The chemical problem at this site on a TrmH family RNA methyltransferase is that one binder has to satisfy several kinds of surface at once. Aromatic and aliphatic side chains lie among charges of both signs, next to a polar loop rich in serine and threonine. The binder here is a nanobody (VHH), and both chains are numbered sequentially, without an antibody numbering scheme. Nothing has been measured: every structure and outcome below is a computed prediction.

Target sequence: MQNNIINITSTSNETIKYFISLNDKKTRMNAKRFIVEGYHLVNEASKTNLLEAIISTDEKELKKINNVKRYLVNDAIINKIATTKNPQNILGIVKMLDHNITNLLPIIKGNKTKLIMLDDVNDPGNLGTIIRTAAGLGYDGIIMSPNTVDLYNEKVIRSTQGVMFKIPIIKANLQEIIKLLKKEKVFCIGTALTNAKDVKHITKKDKFAICLGNEAKGISKEVLDNMDENVKIAMKNDVESLNVSIAAGIIMYEMME

Starting nanobody: EVQLVESGGGVVQPGRSLRLSCAASGFKIGHLFLHWVRQAPGKGLEWIGNIGIFGDIYYNPSLKSLVTISRDDSTNTLYLQMNSLRAEDTAIYYCARDSEVEDDEIISSGLDYWGKGTLVTVSS

The two are predicted to dock like this:
């Protein structure tokens, strides 16, 4: 039942060129596939039905994962596909996640709901850190505005440390989603520096969604106007604000019981 | 052993359709790009198109309206459907596979496993 291992050393091979091409955003979006680098991310992807191919210099590593296409290559090919400077000698080709809201509907309609909404979060590190933190704290899902940075940017993927496979991540218009959330009694909490309550003083809810905004501009007016309540982290020493991922962690933790 | 065996050629009248097959053995056809190439009498090789490992199909723009490439992984078979055939489509049709090794440039196109071809003759 073992799949054949294809040994490729030619950089002109169309399969290798296809893998390299997935580093381009337009190509990823058309193919609906992305690259994961390293043993940890490949192993996390292998626990899903989304891993479709593995590429390695090590035949033993290729044999550990069943029901995928397997490519034995040399270091030169790994270096052409990988984006990190000293890549581990394994890569994976993964189908993009299903970002449809239907993946969250049972949670939204249920008795307990803990969601994160992201409005135009630009920095790959912030996005990855927020995803990792939400998953680690037991949040049920993440809803990204269409203008939030590409989830499949390699820096985002690395920053999640593999938890991107463990939590539902949805792409949707936030104004439309907020209407659904309010209909289902999910309390929508904005983060803002003005007209906001200290997060320590907010009444804890069984069903809530926290919205985080752009690093420079915050949450857009259109989204902010639809919040049930706004919160802030009280600051001292004339500090204006925290990095959005740090603020997210503090607020997410404070909202837990 | 890697083998590619084309079939389905023959004599066909102009305006008709024809489907060619390429049976592969020695590897799974879904694991590498596969190509259709043709050679008309007295002419050079003409690339028709390919199919990638996840099923994406790419065509020579000049032939896109004439042909359809498909693949059946369960039978390990590549297909070329040709429609509205013309006399200029008379050629030997080959299926081919990309090179696995960076060699000494013996194969300039990067294709190193070819079938023997199947002849298609379009004539009244």
């Amino acid at each position: 039942m073992q799949n054949n291992i294809i040994n490729i050393t030619s950089t002109s091979n169309e399969t290798i060129k296809y893998f390299i091409s997935l580093n381009d955003k337009k190509t990823r979006m058309n193919a609906k596939r992305f690259i994961v680098e390293g043993y940890h991310l490949v192993n996390e992807a292998s626990k899903t039905n989304l891993l479709e191919a593995i590429i390695s210099t090590d035949e033993k590593e290729l044999k550990k994962i069943n029901n995928v296409k397997r490519y034995l290559v040399n270091d030169a090919i790994i270096n052409k596909i990988a984006t990190t400077k000293n890549p581990q000698n394994i890569l994976g080709i993964v189908k993009m996640l299903d970002h449809n809201i239907t993946n969250l509907l049972p949670i939204i309609k249920g008795n307990k709901t803990k969601l994160i909404m992201l409005d135009d979060v630009n920095d790959p590190g912030n996005l990855g850190t927020i995803i990792r933190t939400a998953a680690g704290l037991g949040y049920d899902g993440i809803i990204m505005s269409p203008n939030t940075v590409d989830l499949y940017n390699e820096k985002v993927i690395r920053s999640t440390q593999g938890v991107m496979f463990k939590i539902p991540i949805i792409k949707a218009n936030l104004q439309e989603i907020i209407k659904l959330l309010k209909k289902e009694k999910v309390f929508c909490i904005g983060t803002a520096l003005t007209n906001a309550k200290d997060v320590k003083h907010i009444t804890k809810k069984d069903k809530f969604a926290i919205c985080l905004g752009n690093e420079a501009k915050g949450i857009s007016k259109e989204v902010l106007d639809n919040m049930d309540e706004n919160v802030k982290i009280a600051m001292k020493n004339d500090v204006e604000s925290l990095n959005v991922s740090i603020a997210a962690g503090i607020i997410m933790y404070e909202m837990m019981e | 052993e890697v083998q590619l065996v084309e079939s389905g050629g023959g004599v066909v009248q102009p305006g008709r359709s024809l489907r060619l097959s390429c049976a592969a053995s020695g590897f799974k056809i879904g694991h590498l790009f596969l190509h259709w190439v043709r050679q008309a009498p007295g002419k050079g090789l003409e690339w028709i198109g390919n199919i990638g490992i996840f099923g994406d199909i790419y065509y020579n723009p000049s032939l896109k309206s004439l042909v359809t490439i498909s693949r059946d992984d369960s039978t390990n078979t590549l297909y070329l459907q040709m429609n509205s055939l013309r006399a200029e489509d008379t050629a030997i049709y080959y299926c081919a596979r990309d090179s696995e090794v960076e060699d000494d440039e013996i194969i300039s196109s990067g294709l190193d496993y070819w079938g023997k071809g199947t002849l298609v003759t379009v004539s009244s």

Each round mutates the reference, meaning the best design so far, and is judged against it.

## Round 1: positions 30 and 98

Gly30→Pro/Asp98→Ser is predicted to weaken binding. In CDR1, Gly30 makes a backbone hydrogen bond to target Lys69, which proline only grazes. In CDR3, Asp98 rests against target Glu14 and bonds to its backbone, while the shorter serine hardly reaches it. New hydrogen bonds from binder His35 and Ser108 apparently do not compensate. Either mutation could be responsible, and the starting design remains the reference.

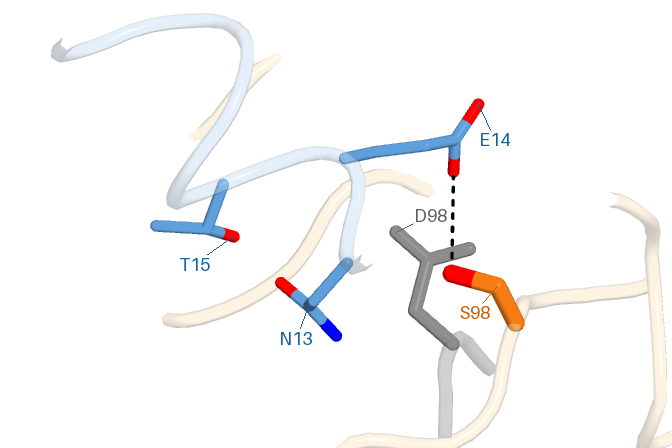
Asp98→Ser near target Asn13, Glu14 and Thr15, with the old side chain gray, the new one orange and target residues blue. Here and below, any dashes link polar atoms that lie close in one sampled model; the text counts only contacts that most of the models share.

## Round 2: positions 100 and 102

Glu100→Phe/Glu102→Gly ranks far lower. Both CDR3 glutamates hold the target's polar loop: Glu100 pairs backbone to backbone with Thr9 and Ser10, and Glu102 bonds to Thr9 and Thr11. The variant cannot be placed reliably. A bulky ring or a flexible glycine might disturb that pairing, but the two effects are not separated.

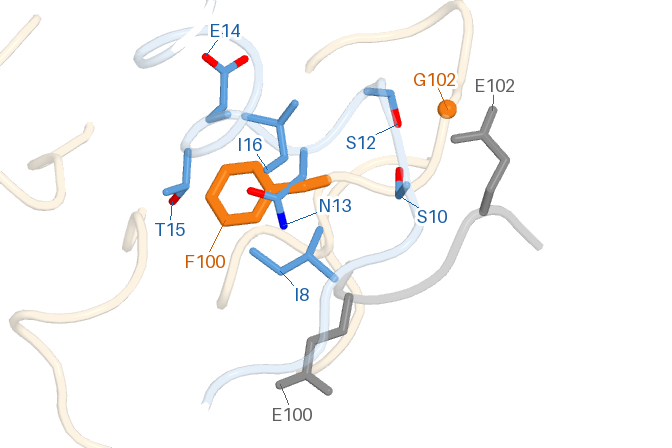
Glu100→Phe/Glu102→Gly overlaid on the reference pose, near target Ile8, Ser10 and Asn13.

## Round 3: positions 54 and 100

With Phe54→Tyr/Glu100→Leu, the modelled interaction gets much weaker. Phe54 in CDR2 nestles among target Tyr18, Arg33, Glu52, Lys69 and Ile93, where an added hydroxyl may be hard to accommodate. Leucine could instead upset the backbone pairing at binder position 100. With no dependable pose, both ideas remain guesses.

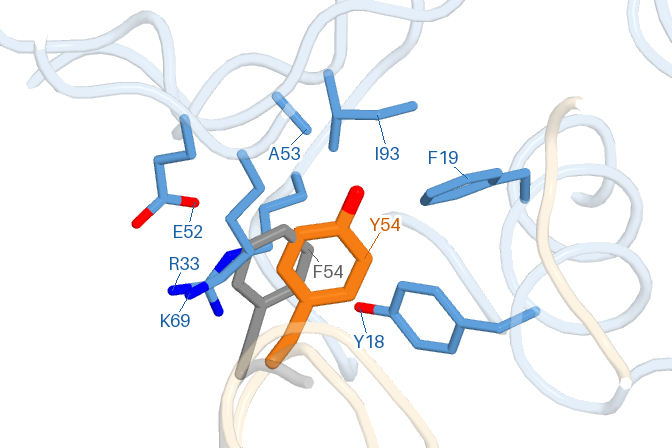
Phe54→Tyr overlaid on the reference pose, among target Tyr18, Arg33, Glu52, Lys69 and Ile93.

## Round 4: positions 33 and 102

Phe33→Lys/Glu102→Ser is expected to hurt badly. Phe33 in CDR1 covers Glu14, Thr15 and Tyr18 on a target helix. Lysine might seem a good partner for that glutamate, but it lacks the ring's broad nonpolar face. Serine also shortens a side chain that meets the polar loop. No convincing complex emerges to show which matters more.

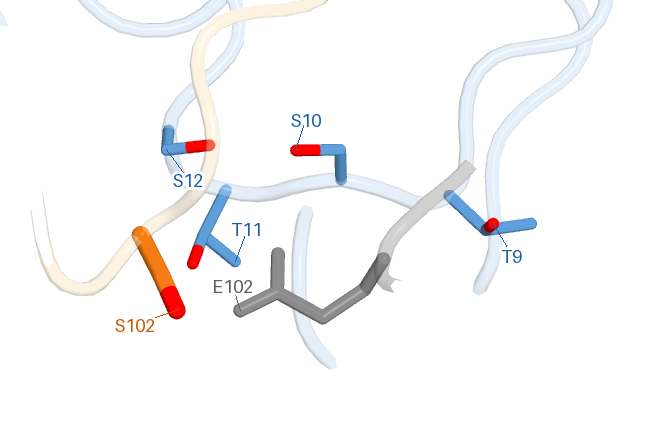
Glu102→Ser superimposed on the reference pose, beside target Thr9 through Ser12.

## Round 5: position 98

Asp98→Glu alone ranks far lower. The charge is unchanged, yet one extra methylene leaves the binding geometry uncertain. The likely inference is that aspartate has just the reach needed to bond to the backbone of target Glu14.

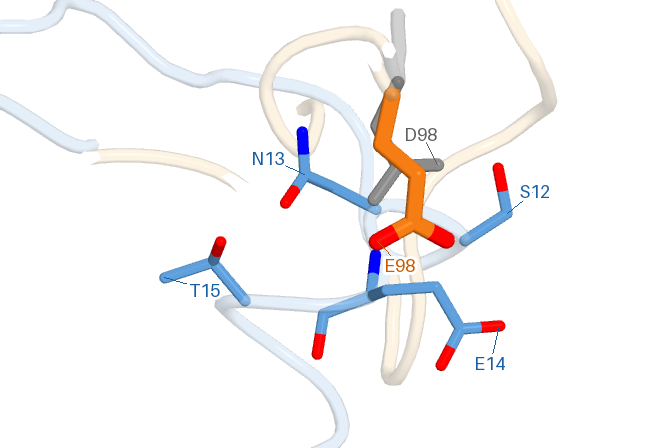
Asp98→Glu laid onto the reference pose, beside target Ser12 through Thr15.

## Round 6: positions 30 and 110

Gly30→Asp/Gly110→Arg is predicted to strengthen binding. Asp30 trades glycine's backbone hydrogen bond for packing and a salt bridge with target Lys69. In CDR3, Gly110 has no steady contact, whereas arginine forms a salt bridge with target Glu14 and bonds to the backbone of target Ser12, despite the target's positive Lys17 nearby. Binder Glu102 and Asp103 also gain bonds to target Ser10.

Pairing opposite charges plausibly explains the gain, though neither mutation is tested alone. Both carry forward into the new reference.

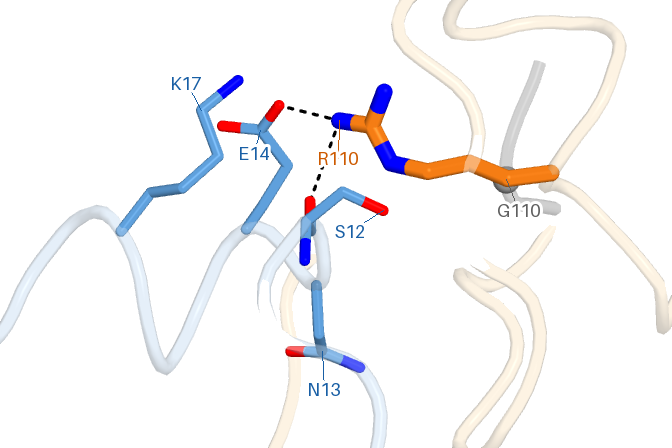
Gly110→Arg with target Ser12, Asn13, Glu14 and Lys17.

## Round 7: positions 28 and 110

Lys28→Ser/Arg110→Tyr makes the modelled interaction much weaker. Position 28 in CDR1 only brushes target Asn4 with either side chain. Tyr110 loses the salt bridge to target Glu14 and the bond to target Ser12, and the newly gained CDR3 bonds to target Ser10 disappear too. The contacts point toward the loss of arginine, without isolating it.

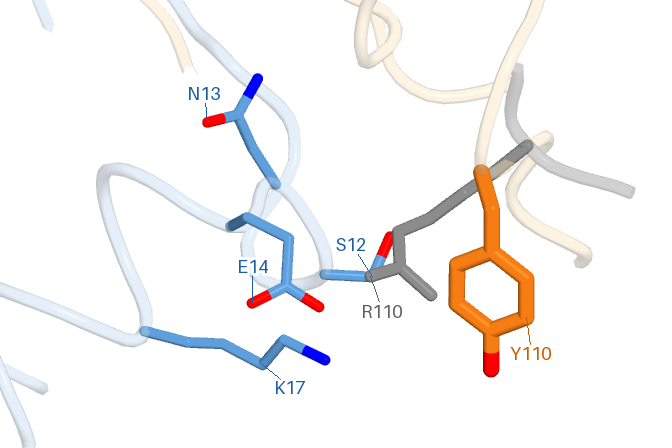
Arg110→Tyr beside target Ser12, Glu14 and Lys17.

## Round 8: positions 54 and 107

Phe54→Thr/Ile107→Val ranks far below the reference, and its placement is unreliable. Threonine is probably too small and polar to fill the space between target Tyr18, Ile93 and their neighbours. Ile107 in CDR3 scarcely meets target Glu14, although changing it could still affect the loop's shape.

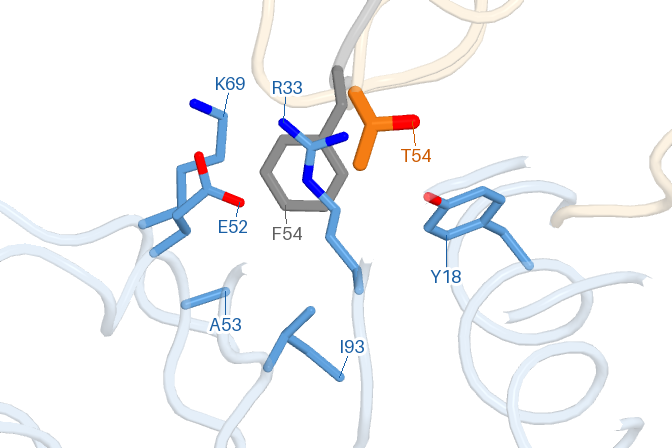
Phe54→Thr overlaid on the reference pose, among target Tyr18, Arg33, Glu52, Lys69 and Ile93.

## Round 9: positions 31 and 103

His31→Gln/Asp103→Leu is expected to hurt. Gln31 keeps histidine's contacts with target Ile6 and Tyr71, and exchanges packing against target Lys69 for a bond to the target's Asn4 backbone. Asp103 hydrogen-bonds to target Ser10, Thr11 and Ser12, which a leucine side chain cannot do. Leu103 finds no lasting contact and binder Arg110 loses packing, so the CDR3 change looks the likelier cause.

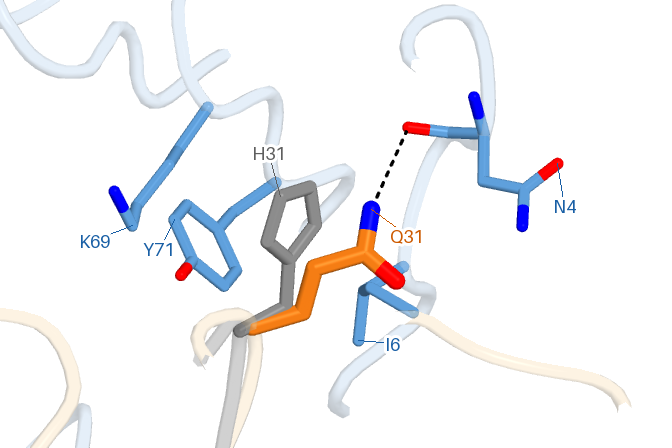
His31→Gln near target Asn4, Ile6, Lys69 and Tyr71.

## Round 10: position 100

With Glu100→Thr, the modelled interaction gets stronger. Threonine preserves the backbone pairing with target Thr9 and Ser10 and adds packing against target Ile8. Its β-branched side chain favors an extended backbone, which may suit this pairing. Binder Asp98 also gains a bond to target Asn13, though it now sits close to the like charge of target Glu14. Thr100 joins the reference.

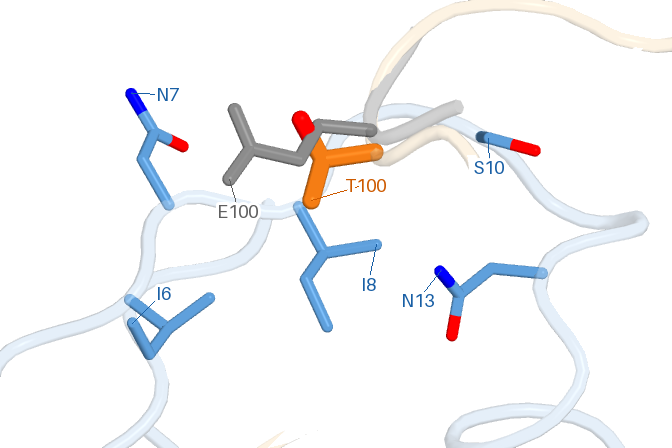
Glu100→Thr alongside target Ile8, Ser10 and Asn13.

## Round 11: position 31

His31→Met leaves the ranking essentially unchanged. Methionine keeps the backbone bond to target Tyr71 and extends the packing from target Lys69 to Ile6 and Tyr71. Binder Asp30 and Leu32 gain contacts as well, so the contacts do not explain the flat result. The reference keeps histidine.

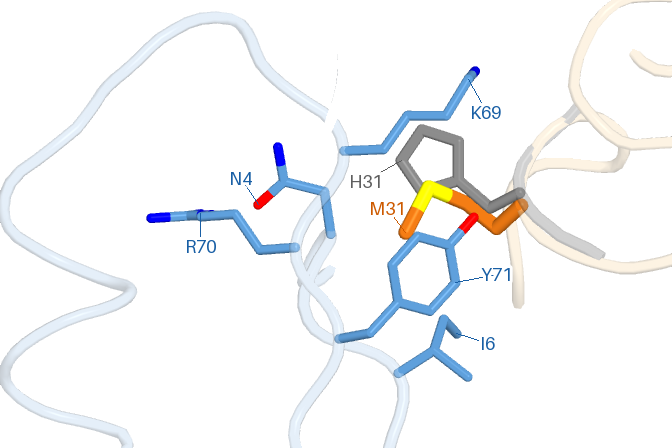
His31→Met among target Ile6, Lys69 and Tyr71.

## Round 12: positions 31 and 99

His31→Met/Ser99→Gly ranks higher. Met31 packs as in the previous round, and Gly99 makes the same backbone bond to target Asn13 as serine. Since methionine alone is neutral, glycine appears to make the difference, by itself or together with Met31. Removing the side chain may let CDR3 settle more comfortably against the target. Both mutations carry forward.

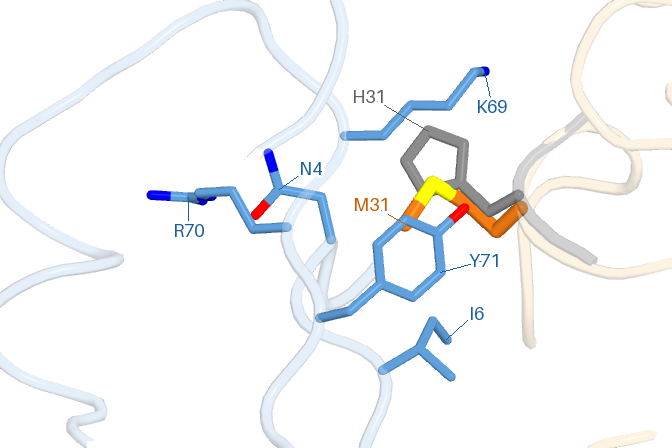
His31→Met with target Asn4, Ile6, Lys69 and Tyr71.

## Round 13: positions 98 and 101

Asp98→Glu/Val101→Asp is predicted to weaken binding. Glu98 still bonds to the backbone of target Glu14 but loses the hydrogen bond to target Asn13. Position 101 stays marginal to the interface, while binder Glu102 and Asp103 lose bonds to target Ser10. This fits the length preference inferred in round 5, although another negative charge in an acidic CDR3 may contribute.

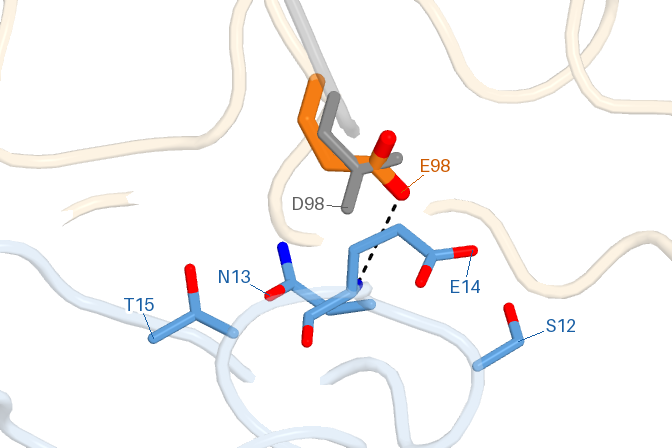
Asp98→Glu next to target Ser12 through Thr15.

## Round 14: positions 33 and 99

Phe33→Tyr/Gly99→Ala is expected to hurt considerably. Tyr33 still lies against the target helix and Ala99 still bonds to target Asn13, so the local contacts give no explanation. Farther along CDR3, Glu102 loses its backbone bonds to target Ser10 and Ser12, and Asp103 loses packing. Either the added hydroxyl or the added methyl might shift the loop.

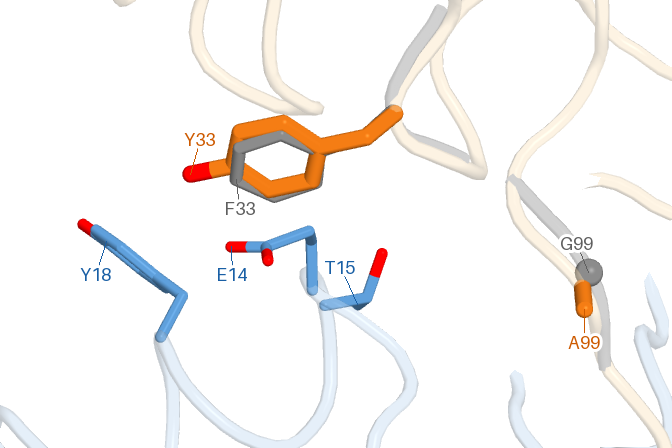
Phe33→Tyr/Gly99→Ala with target Glu14, Thr15 and Tyr18.

## Round 15: positions 53 and 99

Ile53→Tyr/Gly99→Thr ranks much lower, with no trustworthy binding geometry. Ile53 in CDR2 fits between target Thr15, Phe19, Lys69 and Tyr71, where tyrosine may be too large. Threonine adds bulk where the CDR3 backbone meets target Asn13, so crowding is plausible at either position.

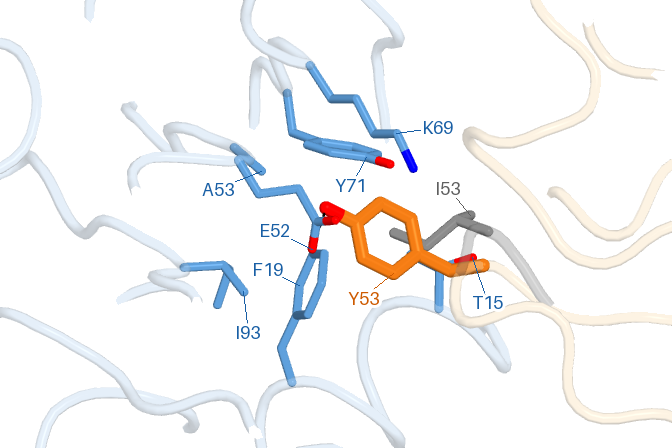
Ile53→Tyr superimposed on the reference pose, among target Thr15, Phe19, Lys69 and Tyr71.

## Round 16: positions 99 and 102

For Gly99→Thr/Glu102→Pro, predicted binding is far weaker and the pose is unresolved. Both original residues bond through their backbones, Gly99 to target Asn13 and Glu102 to target Ser10 and Ser12. Threonine restricts backbone angles, and proline also removes an amide hydrogen, so either could disrupt this arrangement.

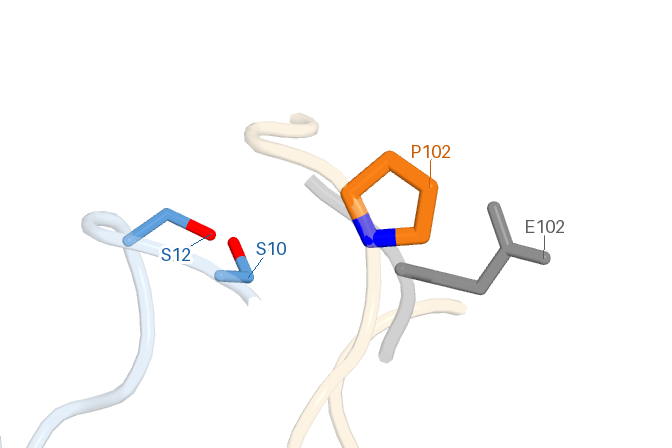
Glu102→Pro laid onto the reference pose, beside target Ser10 and Ser12.

## What this target wants

The best design comes from round 12. It carries Gly30→Asp/His31→Met/Ser99→Gly/Glu100→Thr/Gly110→Arg, ranks far higher than the start and has a confidently predicted interface.

Final nanobody: EVQLVESGGGVVQPGRSLRLSCAASGFKIDMLFLHWVRQAPGKGLEWIGNIGIFGDIYYNPSLKSLVTISRDDSTNTLYLQMNSLRAEDTAIYYCARDGTVEDDEIISSRLDYWGKGTLVTVSS

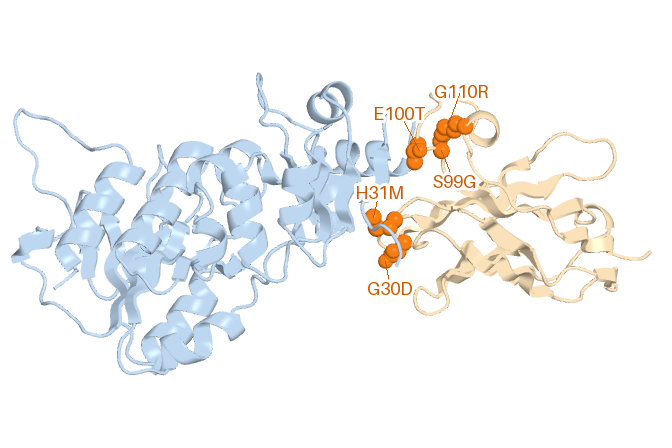
The final complex, with the target pale blue, the binder pale orange and side chains that differ from the start as orange spheres.

The predictions favor a hydrophobic centre of binder Phe33, Ile53 and Phe54 around the target helix bearing Tyr18. Beside it, binder Asp30 and Arg110 supply opposite charges for target Lys69 and Glu14, while position 31 accepts histidine or methionine. Along the target's polar loop, they favor a closely fitted CDR3: a short acid at 98, glycine at 99, threonine at 100, and hydrogen bonds from the Glu102 backbone and Asp103.

The clearest thing to avoid is lengthening Asp98. On the less direct evidence of paired mutations, the predictions also disfavor resizing the hydrophobic centre or making it more polar, adding bulk at 99, putting glycine or proline at 102, and giving up the polar contacts of Asp103 or Arg110.